Mutating a minibinder against a bacterial nitroreductase

The binder covered a helical face and neighboring loops of a nitroreductase family protein from the Terrabacteria group, a surface where hydrophobic side chains lie among lysines and arginines. All structures and effects on binding described here were computed, not measured.

Target sequence: MRQYKDIEVEEEKIKNIVEAGRYTPTGGNRQPIRYILVKEKLKEVKELAIQGLYNLALDTDDNDPVRSIYKNTFKKMYKRYKENGNDSLFYDAPLLMIVVGDMSLGGSAYVDGGLAASNMELMAYSQGLGICYNGFFVMASNVEPKIKELLGMSENEAVITSFILGYPDVKYKRTVNRNTAKFEMR

Starting sequence of the 90-residue minibinder: GRKERAREMLEEMLDRLQEAPEKADDDEDDREFYKSMIKVVKMAREAFDEGDGGLASEYIELIMEFADAYLDDFDFEDFDFAYDLLLDDQ

Structure prediction before any mutation:
Amino acid sequence: MRQYKDIEVEEEKIKNIVEAGRYTPTGGNRQPIRYILVKEKLKEVKELAIQGLYNLALDTDDNDPVRSIYKNTFKKMYKRYKENGNDSLFYDAPLLMIVVGDMSLGGSAYVDGGLAASNMELMAYSQGLGICYNGFFVMASNVEPKIKELLGMSENEAVITSFILGYPDVKYKRTVNRNTAKFEMR
Amino acid sequence: GRKERAREMLEEMLDRLQEAPEKADDDEDDREFYKSMIKVVKMAREAFDEGDGGLASEYIELIMEFADAYLDDFDFEDFDFAYDLLLDDQ
Repeated sequence: MRQYKDIEVEEEKIKNIVEAGRYTPTGGNRQPIRYILVKEKLKEVKELAIQGLYNLALDTDDNDPVRSIYKNTFKKMYKRYKENGNDSLFYDAPLLMIVVGDMSLGGSAYVDGGLAASNMELMAYSQGLGICYNGFFVMASNVEPKIKELLGMSENEAVITSFILGYPDVKYKRTVNRNTAKFEMR
Repeated sequence: GRKERAREMLEEMLDRLQEAPEKADDDEDDREFYKSMIKVVKMAREAFDEGDGGLASEYIELIMEFADAYLDDFDFEDFDFAYDLLLDDQ
């Protein structure tokens, strides 16, 4: 979902989404997953992320077509934002949800964070909200240290995943297609 | 069958991407972006022809993701099923 209504999301719905993430079964020991909802600082986070991705693009080698696509996309995103305020990162969504993992406790944070995000997604949809996972923001968080500083994250913490959310303004144009499940009954 | 349809969808994507820069009064960065997109679709075609539908689908998924971020004038809606056909899971 990339188009959102300019309508504030009720705090109760946000709390339900966070609670859905918190009640996700975890397979690890102390694998603290925590959640940061960005609302008031969203413009600051966006600007740091767009700048960080631009700086990454300047350092990216052009000899690989895939890397060239990332490079050109981040340059275009920066140009659009600086010249006319066009937000090609968060699409002017009212909220950014960040799933944070403590990486000092091992690698299970990625699994736990992914499971939490999946439950949060289902809760968002059940309440009439739409989400879009934001891999570009995850990349930005890894290359622009000011993002973690602004969010109060420690050096041992990483953004596991993130998504923008709000009330949808358009129909979904596609669904996720998946392989037939590999399933056996014994 | 499905392999032939997947191959045809890749060729259609290439044809539409190759026509886009010629139709627009775009800047050099836009032309370079389209050029890179064309190269990645060609890599997907090569991977598919070599029997790696998984790698081909990864390249196409990347193309579709960037279409939402970059290509305002390019409608990929007709290619929503290309991802599925490349995985040969139908």

Initially, binder helices 3 and 4 lay over target P65, V66, I69 and F136, while helix 5 reached target R174 and N179. Each candidate was made from, and compared with, the parent sequence, meaning the best design so far.

The first candidate, A69L with D89S, was a poorer predicted binder. In helix 4, leucine added packing against target Y91, but binder D68 lost its backbone hydrogen bond to target R2, and S89 gave up a faint contact with target N179. The extra packing may not have covered those losses.

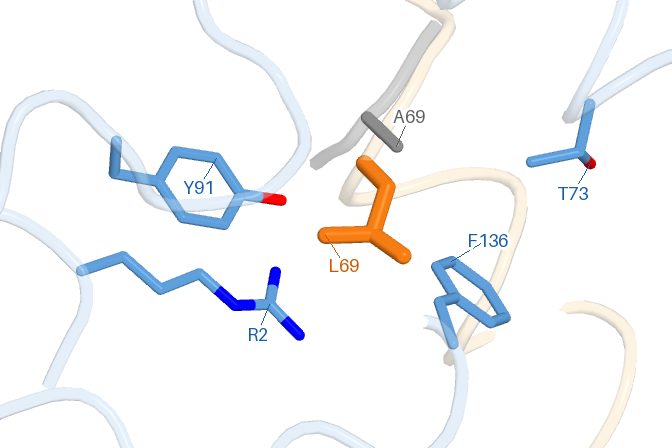
A69L is shown near target R2, T73, Y91 and F136, with the old side chain gray, the new one orange and target residues blue. Here and below, any dashes link polar atoms that lie close in one sampled model; a bond that most other predictions lack is treated as absent in the text.

Together, F33Y, E65D and F66Y were expected to reduce affinity. Binder Y33 gained a hydrogen bond to target T73, but in helix 4, position 66 lost target I69 and the shorter D65 no longer brushed target F136.

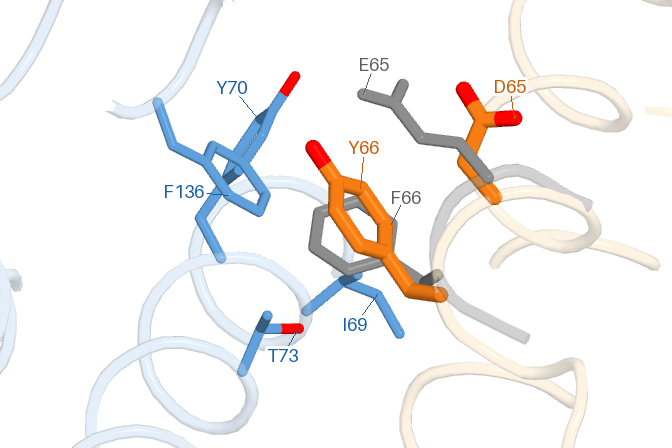
F66Y and E65D are shown with target I69, Y70, T73 and F136.

Y70F with D89L also lowered predicted affinity. Lacking the hydroxyl, binder F70 still lay against target T73 and K76 but left N72, and binder positions 69 and 70 both lost backbone hydrogen bonds to target R80. Binder L89 made no lasting contact.

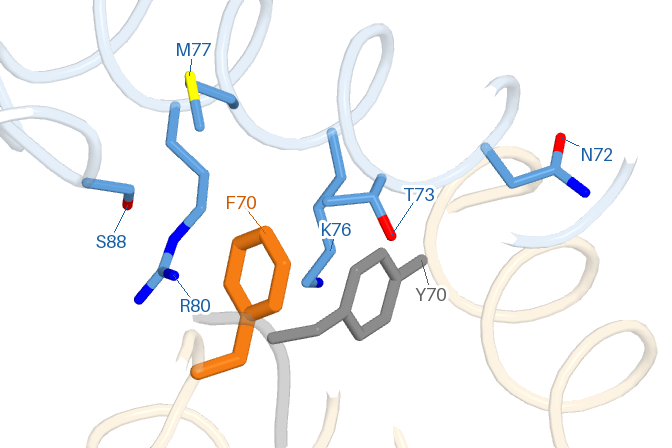
Y70F is shown with target N72, T73, K76, M77, R80 and S88.

F33Y, D68P and E77Y left predicted binding about unchanged. The binder shifted, and its Y77 reached target V176, while proline gave up the backbone hydrogen bond to target R2 and binder Y33 moved from target I69 and N72 to T73 and K76. Gains and losses may have canceled.

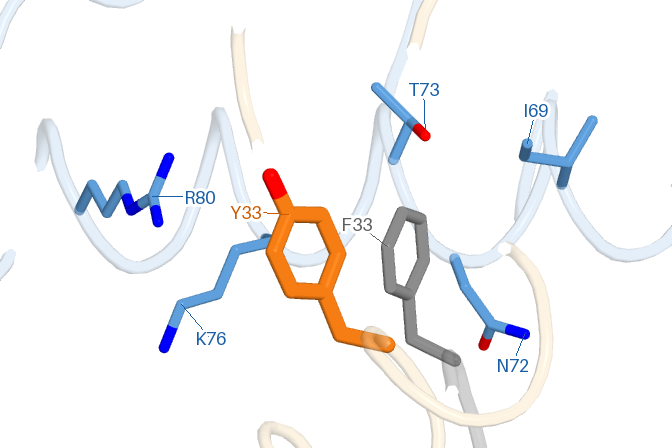
F33Y is shown with target I69, N72, T73, K76 and R80.

The candidate carrying E65V, F66W and A69D was a poorer predicted binder. Binder D69 formed a salt bridge with target R80, and W66 a hydrogen bond with target T73. However, the binder moved and position 66 left target I69, Y70 and F136, suggesting that tryptophan fitted that patch badly.

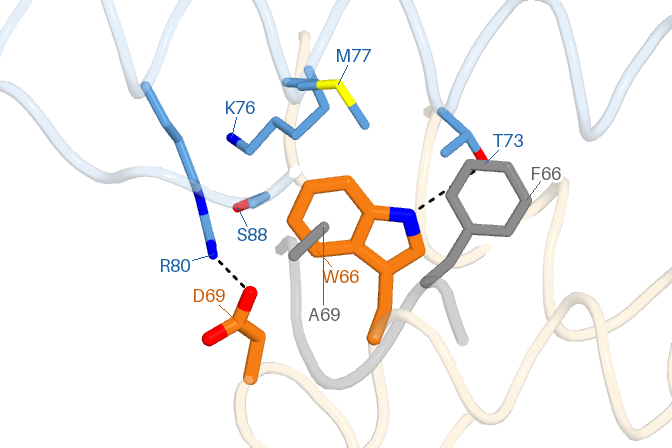
F66W and A69D are shown with target T73, K76, M77, R80 and S88, with the old binder overlaid on the new pose.

E32I, Y70I and D84S were expected to reduce affinity. Binder I32 rested on target N72 and S84 made a backbone hydrogen bond to target N179, but binder positions 33 and 70 lost their packing on target N72, and M37 came away from target I69.

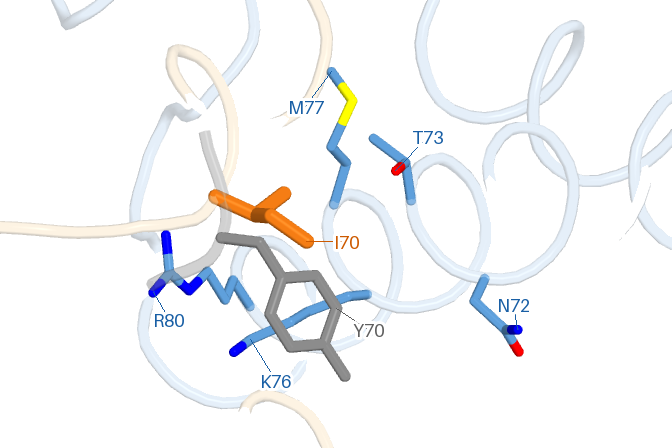
Y70I is shown with target N72, T73, K76, M77 and R80.

K39E with D68R gave a better predicted binder and became the parent sequence. In helix 3, position 39 still lay against target P65. In helix 4, R68 packed against target R2 despite their like charges, without the earlier backbone hydrogen bond. These contacts did not explain the gain, and neither mutation was tested alone.

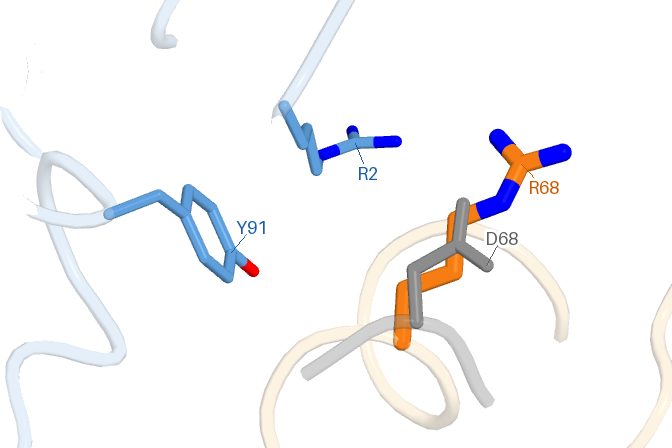
D68R is shown with target R2 and Y91.

Predicted affinity fell with S36Q, F81M and D88N. Binder Q36 traded a hydrogen bond with target S68 for one with N72, and binder N88 lost the hydrogen bonds that aspartate had made to target N179. Position 81 stayed off the interface, so the altered polar contacts seemed the likelier cause.

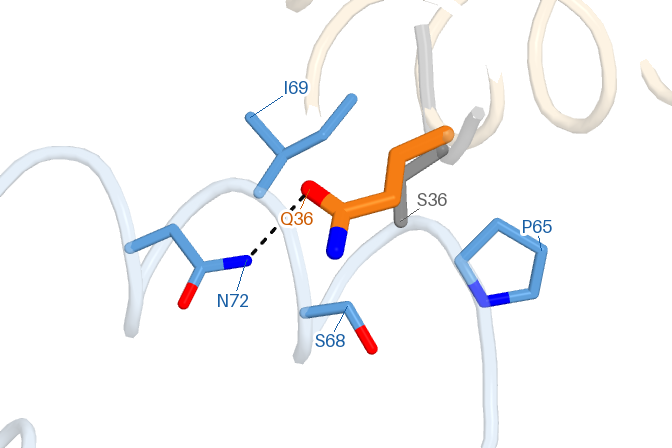
S36Q is shown with target P65, S68, I69 and N72.

F66N alone was expected to enhance affinity greatly, and it entered the parent sequence. From helix 4, asparagine kept contact with target I69, Y70, T73 and F136, lost F74, and added a hydrogen bond to T73. Binder A69 also gained a backbone hydrogen bond to target S88. Tryptophan had bonded to target T73 too, so the advantage probably lay in a side chain small enough to make that bond while staying in the patch.

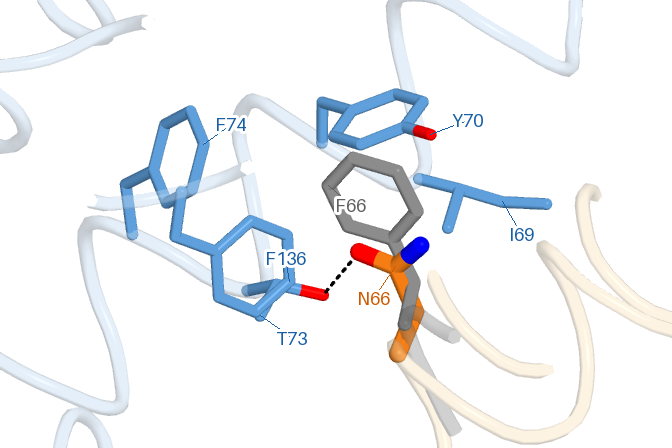
F66N is shown with target I69, Y70, T73, F74 and F136.

E39L, L71Q and D88L made little difference to predicted binding and were not kept. Binder L39 covered target P65 as glutamate had, while Q71 and L88 only grazed the target.

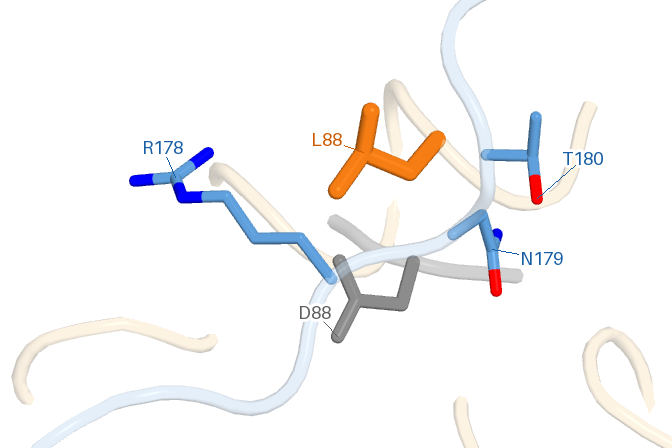
D88L is shown with target R178, N179 and T180.

With D29K, E61Y and Y83L, modelled affinity stayed level. Reversing the charge at binder position 29 removed a salt bridge to target K75, which was apparently dispensable or offset by new hydrogen bonds elsewhere. Binder positions 61 and 83 remained out of contact.

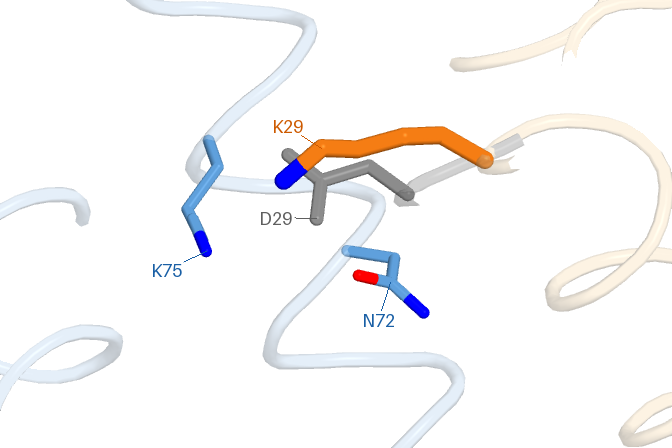
D29K is shown with target N72 and K75.

D27E was predicted to be neutral. This loop position had paired with target K79 at the start, but had no stable contact in the parent sequence, and the longer acid restored none.

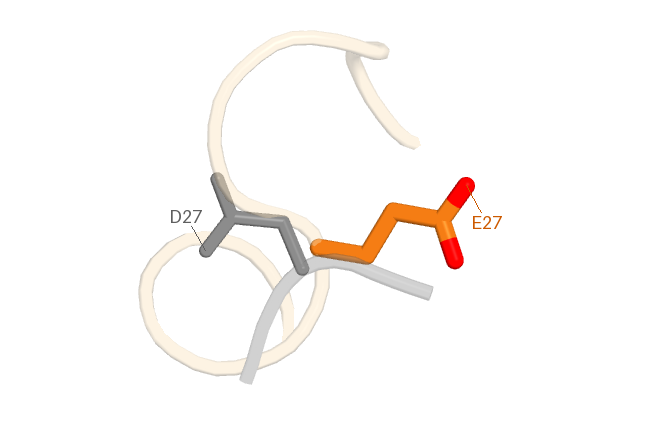
D27E is shown with no target residue near enough to draw.

L71D likewise left expected affinity about the same. This loop residue only skimmed target R80 before and after, so placing an acid near an arginine was not enough to create a salt bridge.

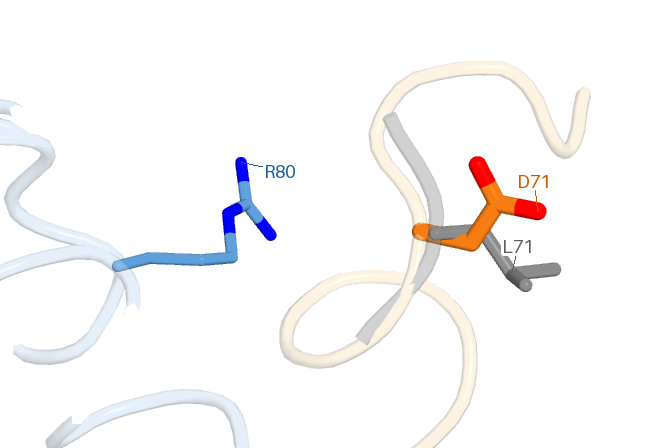
L71D is shown with target R80.

The candidate with S57Q, L62V and D84Y roughly matched the parent sequence in predicted binding. In helix 4, V62 touched target I69 and Y70 as well as V66, while binder Q57 and Y84 made little or no contact. The wider packing brought no evident benefit.

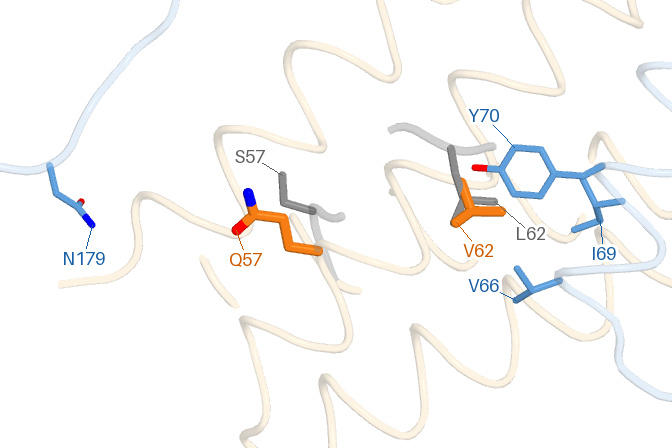
L62V and S57Q are shown with target V66, I69, Y70 and N179.

D30E had no appreciable effect on computed affinity. Lengthening this helix 3 acid broke its salt bridge to target K76, suggesting that the pair contributed little, as is common when water competes for the charges.

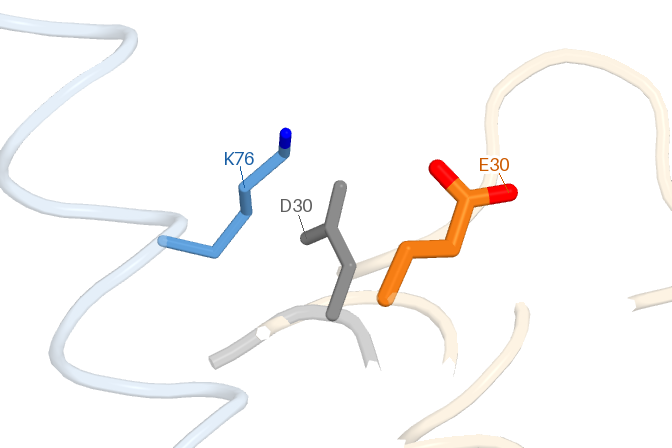
D30E is shown with target K76.

E32Q, I63L and L71M were also neutral for predicted binding, so the parent sequence again stood. Glutamine removed a negative charge close to target D62, but all three new side chains made only glancing contacts.

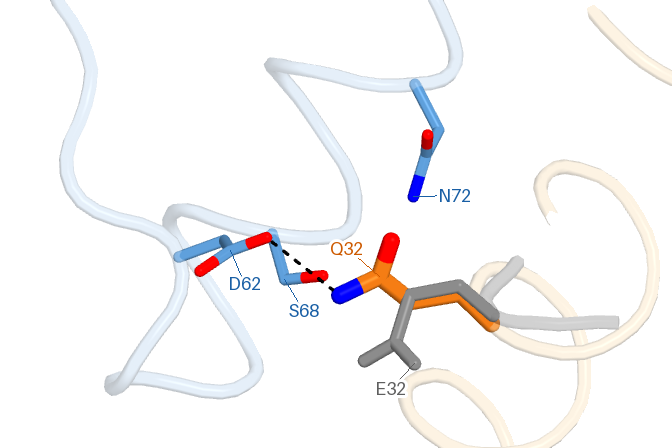
E32Q is shown with target D62, S68 and N72.

V40I, D80E and L87E were expected to enhance affinity, and all were carried forward. In helix 3, the larger I40 retained target P65, V66 and I69, and binder M43 joined it on P65. In helix 5, two positions with little or no contact gained salt bridges, E80 to target R174 and E87 to target R178. Both hydrophobic fit and charge pairing may have helped, but their effects could not be separated.

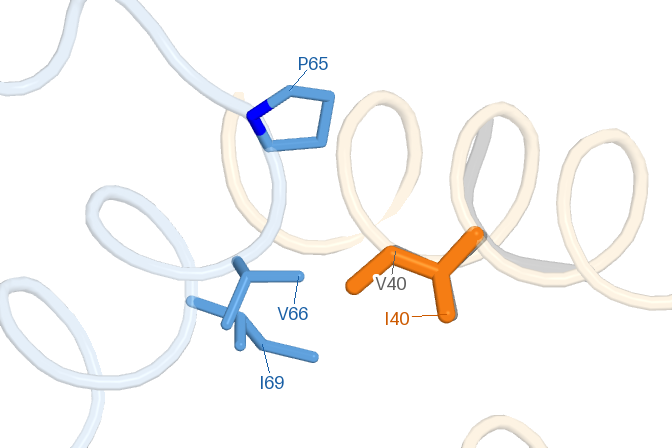
V40I is shown with target P65, V66 and I69.

R2L, L62F and E65L produced a far poorer predicted binder. In helix 1, position 2 lost its hydrogen bond to target N179. Binder F62 and L65 added hydrophobic contacts, but the binder shifted, pulling its E39 and I40 off target P65 and breaking the bond from its S36 to target S68. Added bulk on helix 4 may have displaced helix 3.

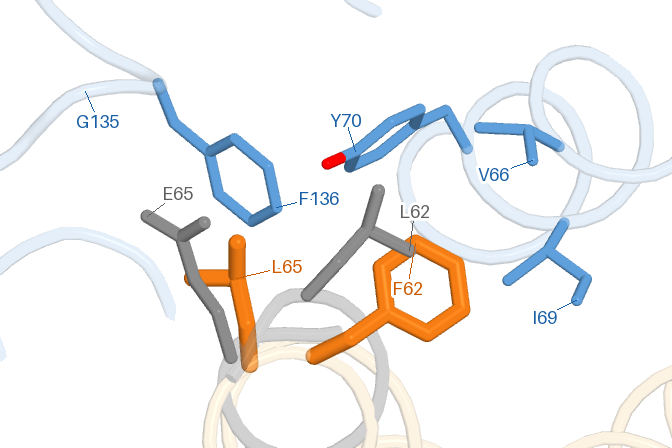
L62F and E65L are shown with target V66, I69, Y70, G135 and F136.

The best design overall carried K39E, V40I, F66N, D68R, D80E and L87E. It was a far better predicted binder than the start, with a confidently modelled interface.

Final sequence: GRKERAREMLEEMLDRLQEAPEKADDDEDDREFYKSMIEIVKMAREAFDEGDGGLASEYIELIMENARAYLDDFDFEDFEFAYDLLEDDQ

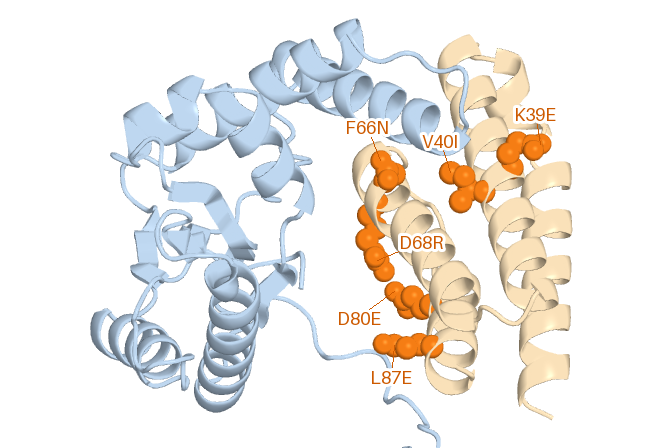
The final complex is shown with the target pale blue, the binder pale orange and side chains that differ from the start as orange spheres.

Against this target, the predictions most clearly favored a compact polar residue, asparagine, at binder position 66, bonding to target T73 amid hydrophobic neighbors. The preferred design also had aliphatic side chains at 40 and 62 over target V66, serine at 36 for target S68, and alanine at 69 and tyrosine at 70 making backbone hydrogen bonds to target R80. Acids at 72, 80 and 87 paired with target R80, R174 and R178, respectively. Binder E39 and R68 were favored jointly, for no evident structural reason.

The predictions disfavored candidates with larger aromatics at binder positions 62 or 66, or with replacements for binder S36 or Y70, although each of those mutations came with others. Changes at peripheral binder positions 27, 30 and 71 offered no expected gain.